# A nanobody against a helical site on a carboxymuconolactone decarboxylase-like protein

A phenylalanine lay at the middle of this binding site, on a helix that also presented two glycines, with lysines and glutamates around the edges. The target was a carboxymuconolactone decarboxylase-like domain-containing protein from Bacilli, and the binder was a nanobody. All structures and binding outcomes here were computed, and only experiments could confirm them.

Target sequence: MVKNPAFEEFKETFPESGVLFGELFNTVAGVALDEKTKQLVYLGILTTVRYAPAVRVHIHKALEAGATKEEIQEAMMLTIPAGGLCNFLAVFPDVKDELQR

Starting nanobody: QVQLVETGGGLVQPGGSLRLSCTASGFPFSSKWMNWVRQAPGKGLEWLSGIEGFIDSDYYVDSVKGRFTISRDNAKNTLYLQMNSLQPDDTAVYFCARLERPLRRGPSERDYWGQGTQVTVSS

Residues are numbered sequentially along each chain, without an antibody numbering scheme. In the starting model, CDR2 supplied most of the interface. Binder F54 and I55 rested against the central phenylalanine, target F25, while binder D56 paired with target K61 and binder D58 with target K3 and K11. Binder W33, Y59 and P102 lay along the helix carrying target G18, G22 and E23. Each variant was made from the best design so far, called the incumbent.

## CDR1 and CDR3 along the central helix

The first variant combined S to F at position 31 with W to K at position 33, and it was a far poorer predicted binder. In the starting design, binder W33 lay across target G22, E23 and N26, while binder S31 only grazed target N26, V31 and K38. The variant could not be placed reliably on the target, so its contacts were unknown. A glycine leaves a flat patch on a helix that suits an indole ring, and losing that fit was a plausible cause, although the added bulk at position 31 could also have mattered.

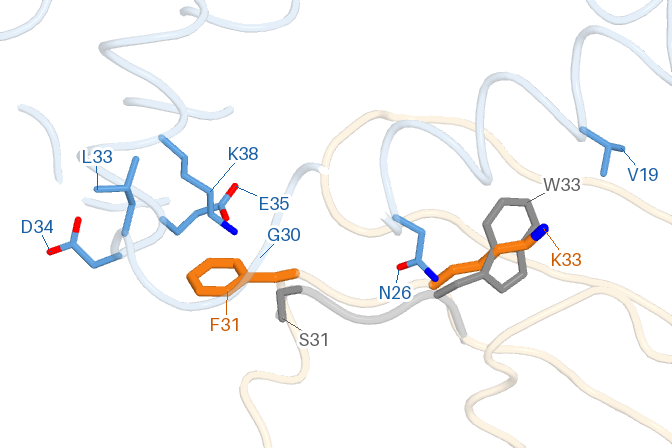
S to F at position 31 and W to K at position 33, with old side chains in gray, new ones in orange and target residues, including V19, N26, E35 and K38, in blue. The close-ups each come from a single predicted structure, whose polar contacts are dashed; only those that persist from model to model count as bonds in the text.

With P to V at position 102, predicted affinity rose. The CDR3 proline had leaned on target E23, whereas the valine touched target V19 and made a backbone hydrogen bond to E23. Proline has no amide hydrogen, so replacing it probably freed the backbone to bond while keeping a nonpolar side chain. Binder W33 and L103 also reached target V19, and L103 met target E16, though binder Y59 left target G22. This variant became the incumbent.

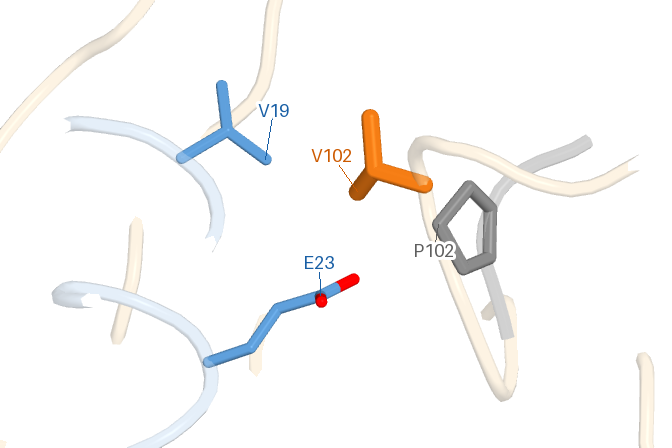
P to V at position 102, beside target V19 and E23.

## CDR2 and its neighbors near the target lysines

Pairing S to D at position 31 with S to R at position 57 gave a variant that was inferior by the score. Binder D31 went beyond the serine's faint contact, touching target V31 and forming a salt bridge with target K38, but it also sat near the like charge of target E35. Binder R57 exchanged the serine's hydrogen bond to target K11 for contact with target F7 and F25. Either the repulsion or the lost bond might have outweighed the gains.

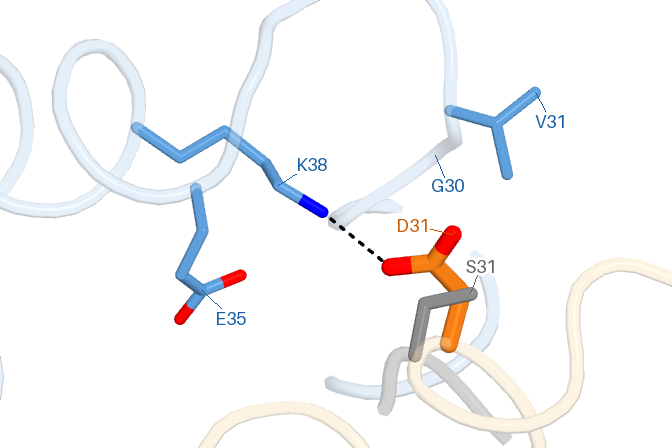
S to D at position 31, with target V31, E35 and K38.

A variant carrying S to Y at position 57 and R to S at position 101 was predicted to bind more weakly. Binder Y57 spread over target F7, K11, G18, V19 and G22 and hydrogen-bonded to the backbone of G18 and V19. Binder S101 bonded to target E23, which the arginine had only brushed. The added contacts did not explain the result, but the serine's bond to target K11 was again missing, and binder Y59 no longer rested on that lysine.

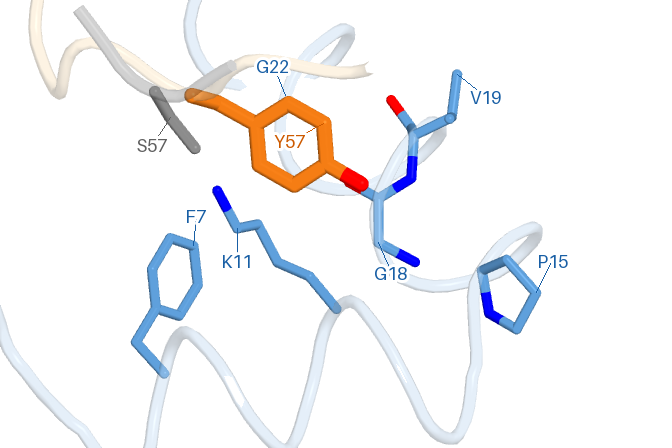
S to Y at position 57, among target F7, K11, G18, V19 and G22.

Changing D to E at position 58 left predicted affinity about level, and the incumbent stayed. The glutamate kept the backbone hydrogen bond to target K11 but lacked the aspartate's salt bridges to target K3 and K11. It also avoided the close approach to target E8. These effects may have offset each other, or a negative charge near the lysines may have sufficed without direct pairing.

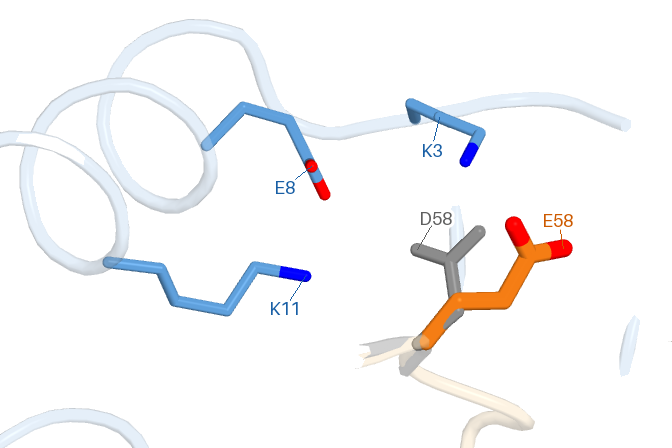
D to E at position 58, near target K3, E8 and K11.

## The pocket beside target F25

Predicted affinity fell when F to W at position 54 was combined with L to F at position 103. Binder W54 occupied the same pocket as the phenylalanine, formed by target F25, A29, K38, Q39, Y42 and H58, but lost the backbone hydrogen bond to Q39. Binder F103 retained target E16 and V19 while losing target L20, and binder Y59 lost its bond to target G18. The larger rings may have shifted the loops, though neither mutation was tested alone.

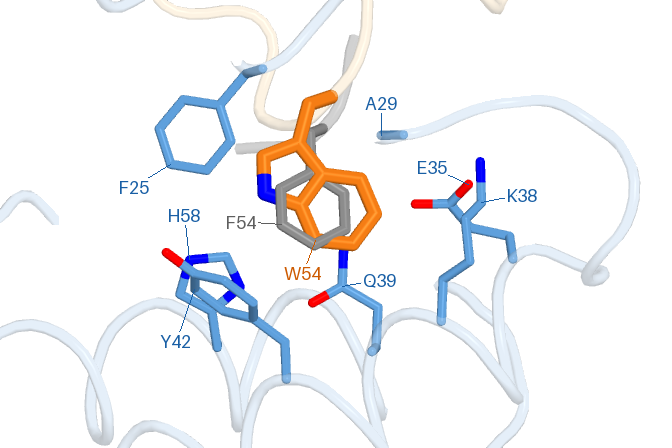
F to W at position 54, with target F25, A29, K38, Q39, Y42 and H58.

The combination of F to N at position 54 and E to H at position 100 was about equal by the score, and it was not kept. Binder N54 gave up most of the pocket contacts, but it still touched target F25, preserved the backbone bond to target Q39 and added a hydrogen bond to target K38. Binder H100 made no lasting contact, where the glutamate had skimmed target E23. Binder E52 also gained contact with target G22 and N26, and binder G53 bonded to target K61. An aromatic ring at position 54 thus appeared dispensable in this pairing, perhaps because the new interactions compensated.

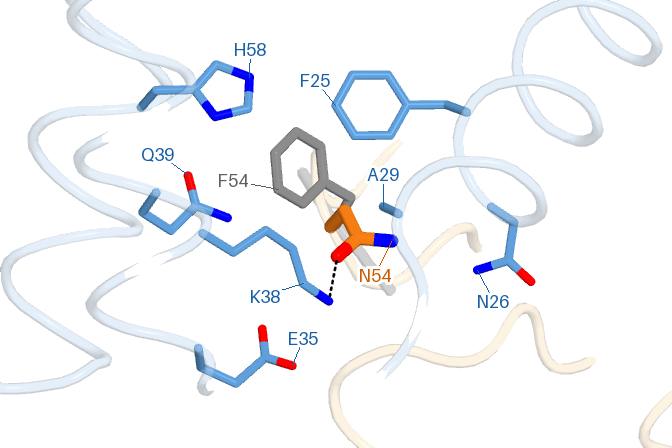
F to N at position 54, with target F25, K38 and Q39.

## CDR3 near target E23

Together, R to N at position 101 and R to Y at position 104 made a better predicted binder. Neither new residue held a stable contact with the target, and of the old arginines only R101 had lightly touched target E23, so direct contacts did not explain the gain. Elsewhere, binder S31 bonded to target K38 and binder E52 settled against target G22 and F25, while some packing on target V19 and V57 disappeared. The effect may have been indirect, through loop shape or reduced positive charge. Both mutations were carried forward.

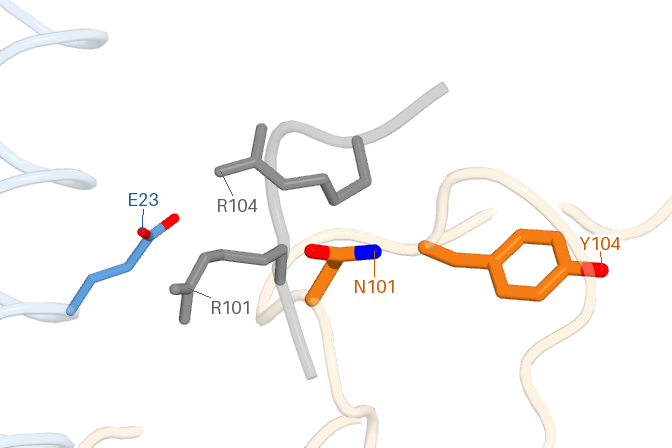
R to N at position 101 and R to Y at position 104, shown with target E23.

## CDR2 from target K3 to N26

The mutation D to W at position 58 lowered predicted affinity sharply. The backbone bond to target K11 survived, but the salt bridges to target K3 and K11 did not. Glutamate had lost those bridges without penalty, so the likelier cause was removal of the negative charge, compounded by a bulky ring in a charged neighborhood.

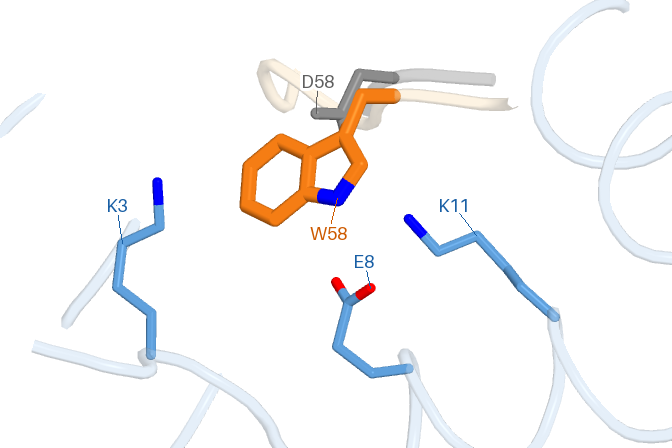
D to W at position 58, near target K3, E8 and K11.

The variant with E to Q at position 52 was predicted to bind more tightly. Like the glutamate, binder Q52 lay against target G22 and F25, and it added a hydrogen bond to target N26. Glutamine has nearly the same shape but is neutral and can donate hydrogen bonds, which probably suited a place between an aromatic ring and an asparagine. Binder W33 lost its packing against target N26 and, along with binder V102, regained target V19. Q52 joined the incumbent.

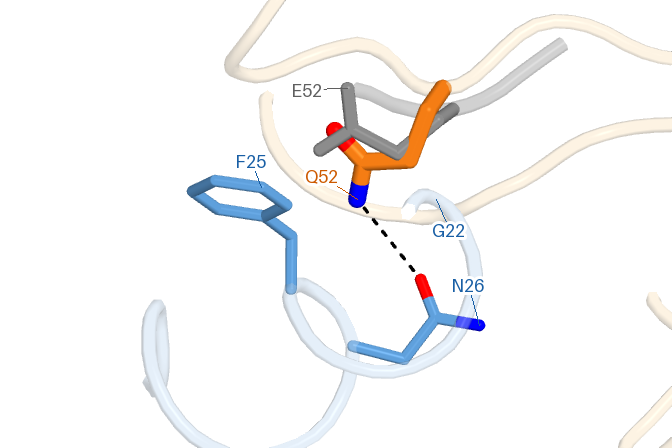
E to Q at position 52, beside target G22, F25 and N26.

Substituting S to W at position 57 produced a variant far inferior by the score. The indole reached target F7, F10, K11, G18 and F21, but the serine's hydrogen bond to K11 was gone. Binder F54 also lost its backbone bond to target Q39, and binder S31 its bond to target K38. As with arginine and tyrosine, a large residue here seemed to gain surface at the expense of a useful polar contact, and this time the mutation stood alone.

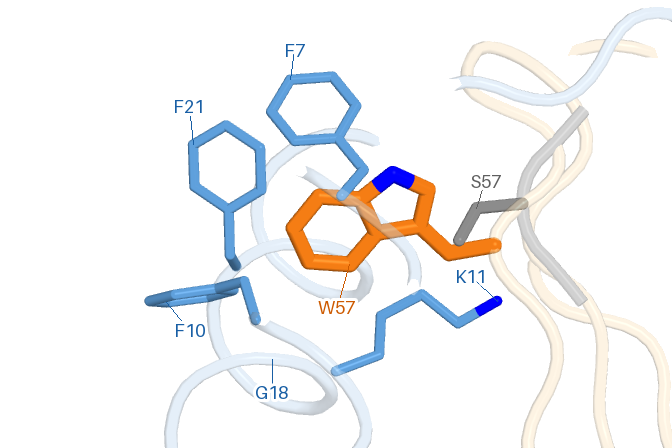
S to W at position 57, among target F7, F10, K11, G18 and F21.

The next variant joined Q to E at position 52 with E to Q at position 100 and was a poorer predicted binder. Binder E52 stayed against target G22 and F25 but had no hydrogen bond to target N26, and binder Q100 lost the glutamate's slight touch on target E23. The result agreed with the earlier preference for glutamine at position 52, although a contribution from position 100 could not be excluded.

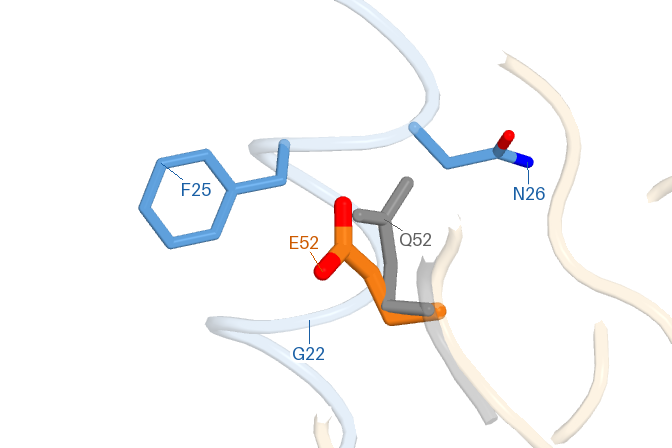
Q to E at position 52, beside target G22, F25 and N26.

With D to S at position 58, the nanobody was expected to bind more weakly. Serine kept only the backbone bond to target K11, and the salt bridge from binder D56 to target K61 vanished along with those at position 58. Serine fell between glutamate and tryptophan in outcome, suggesting that losing the charge carried one cost and adding bulk another.

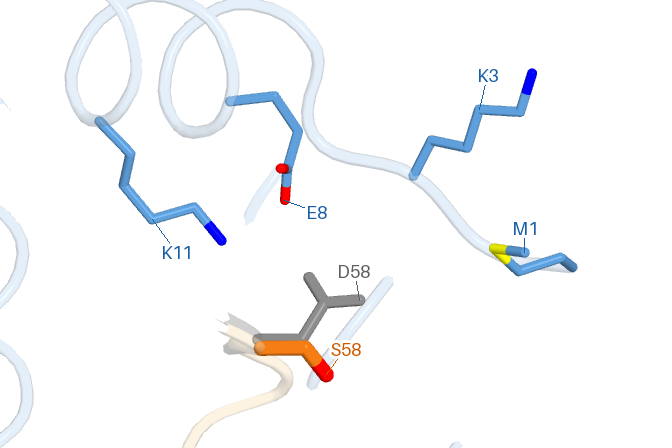
D to S at position 58, with target M1, K3, E8 and K11.

## The aromatic and acidic side chains of CDR2

Predicted affinity dropped steeply with F to K at position 54. The phenylalanine had filled the pocket between target F25, A29, K38, Q39, Y42 and H58, whereas the lysine variant yielded no dependable model of the complex. Since neutral asparagine had been tolerated in a paired variant, loss of the ring seemed an incomplete explanation. Placing a positive charge in a partly nonpolar pocket beside target K38 was the more likely problem.

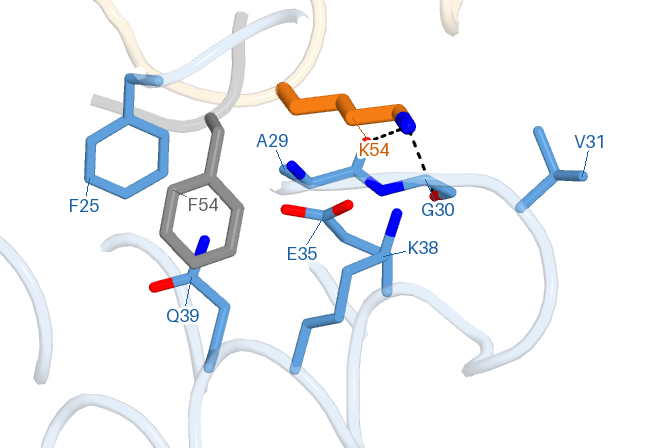
F to K at position 54, with target F25, A29, K38 and Q39.

The mutation Y to R at position 59 gave a much poorer predicted binder. The tyrosine had covered target K11, G18 and V19 and hydrogen-bonded to the G18 backbone. Arginine retained only target V19, and neighboring binder S57 lost its bond to target K11. A flat ring with a hydroxyl probably matched the exposed backbone at this glycine better than a flexible cation next to a lysine did.

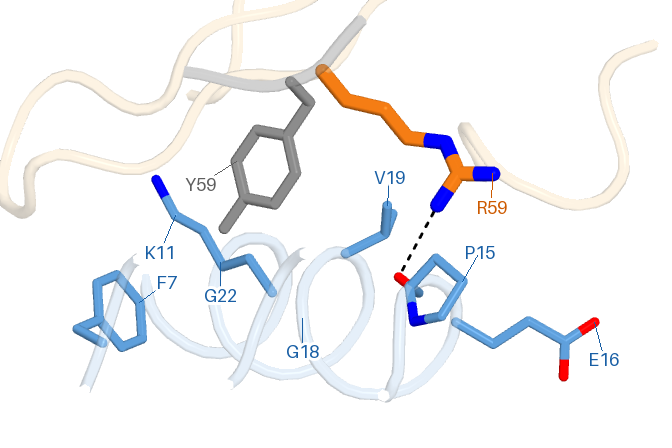
Y to R at position 59, with target K11, G18 and V19.

A variant with D to K at position 58 and Y to H at position 59 was predicted to bind far more weakly. Binder K58 kept the backbone bond to target K11, but it lost the salt bridges and reversed the charge near target K3 and K11. Binder H59 preserved the tyrosine's packing partners without its hydrogen bond to target G18. Both losses echoed the single mutations, though their shares could not be separated.

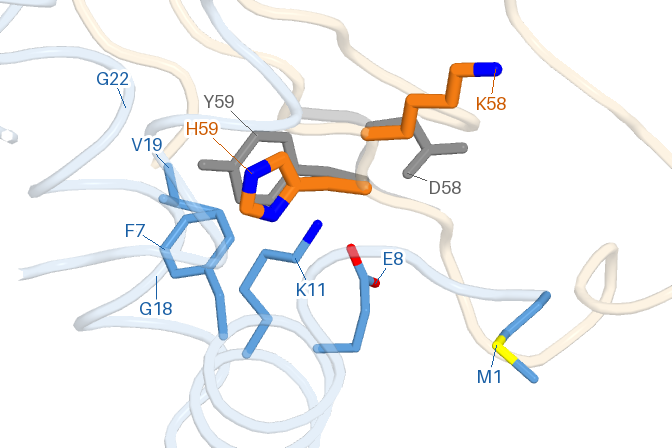
D to K at position 58 and Y to H at position 59, with target E8, K11, G18 and V19.

Changing D to S at position 56 made the design inferior by the score. The aspartate had touched target M1 and K61 and formed a salt bridge with the lysine, while serine reached only M1. Attraction to target K61 was apparently worth more than relief from the nearby negative charge of target E64.

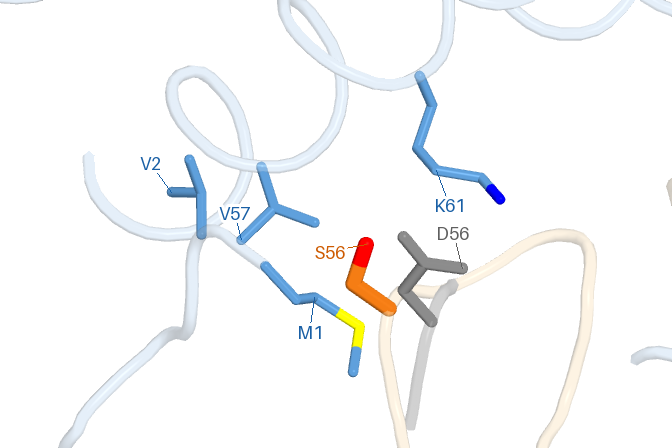
D to S at position 56, near target M1 and K61.

## The margins near target E23 and K61

Predicted affinity rose with N to R at position 101 and G to R at position 106. The restored binder R101 only brushed target E23, as the asparagine did in the incumbent, and position 106 had no persistent contact before or after. What appeared was a backbone hydrogen bond from binder L103 to target E23. A change in CDR3 shape or a longer-range attraction to this acidic patch might have been responsible, but neither arginine could be credited alone. Both entered the incumbent.

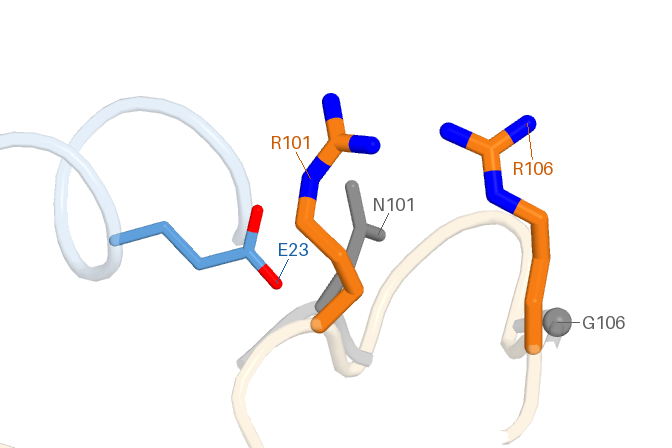
N to R at position 101 and G to R at position 106, shown with target E23.

Combining G to Y at position 53 with R to L at position 101 yielded a poorer predicted binder. Binder Y53 kept the glycine's backbone bond to target K61, lay against target E35 and K61, and bonded to target E64. Binder L101 remained as marginal to target E23 as the arginine had been. However, binder S30 lost contact with target E35, and binder S31 lost its bonds to target E35 and K38. The tyrosine may have displaced CDR1, or the loss of charge in CDR3 may have mattered.

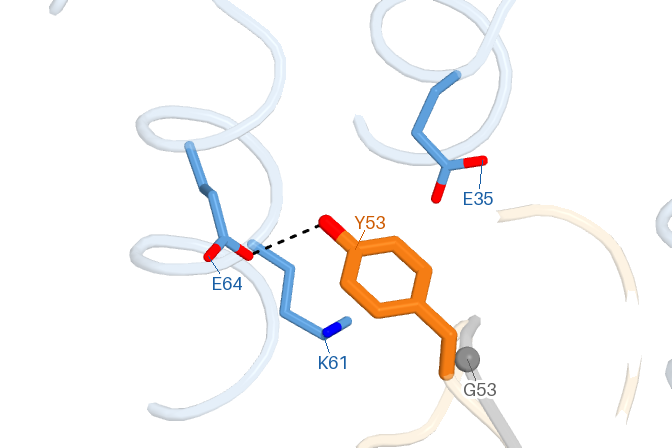
G to Y at position 53, with target E35, K61 and E64.

## The whole interface

The best design was the incumbent that had gained R106, and it was far superior to the start by the score. It carried E to Q at position 52, P to V at position 102, R to Y at position 104 and G to R at position 106, with position 101 back at its original arginine. Its interface was modelled with confidence, and in that model binder Y104 hydrogen-bonded to target E16.

Final nanobody: QVQLVETGGGLVQPGGSLRLSCTASGFPFSSKWMNWVRQAPGKGLEWLSGIQGFIDSDYYVDSVKGRFTISRDNAKNTLYLQMNSLQPDDTAVYFCARLERVLYRRPSERDYWGQGTQVTVSS

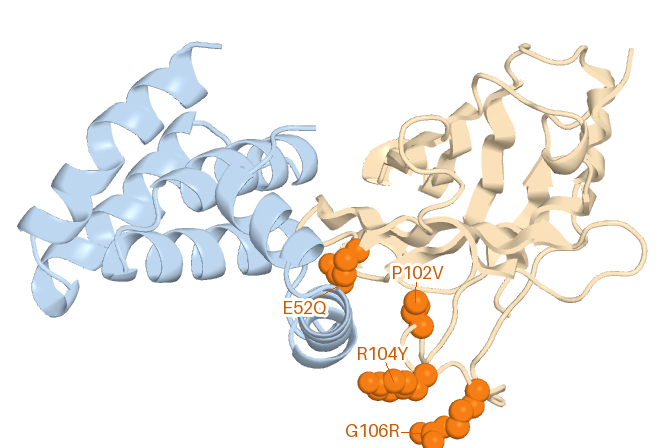
The final complex, with the target in pale blue, the binder in pale orange and side chains that differ from the start as orange spheres.

The predictions favored an interface carried by CDR2. Position 52 did best as a neutral amide able to bond to target N26. Position 54 suited phenylalanine with its backbone bonded to target Q39, although asparagine was tolerated in one pairing. The target's lysines were best met by aspartate at binder position 56, a small hydrogen-bonding serine at 57 and either acid at 58. Flat aromatic residues, binder Y59 and W33, covered target G18 and G22, though W33 was never changed alone.

In CDR3, the predictions favored valine over proline at position 102, with binder V102 and L103 offering nonpolar side chains to target V19 and backbone hydrogen bonds to target E23. Binder Y104 and R106 were supported only as members of paired mutations. The changes to avoid were positive charge at positions 54 and 59, bulky residues at 57 and 58, and removal of the acids at 56 and 58. Extra contact surface did not raise predicted affinity when it came at the expense of the hydrogen bonds anchoring CDR1 and CDR2.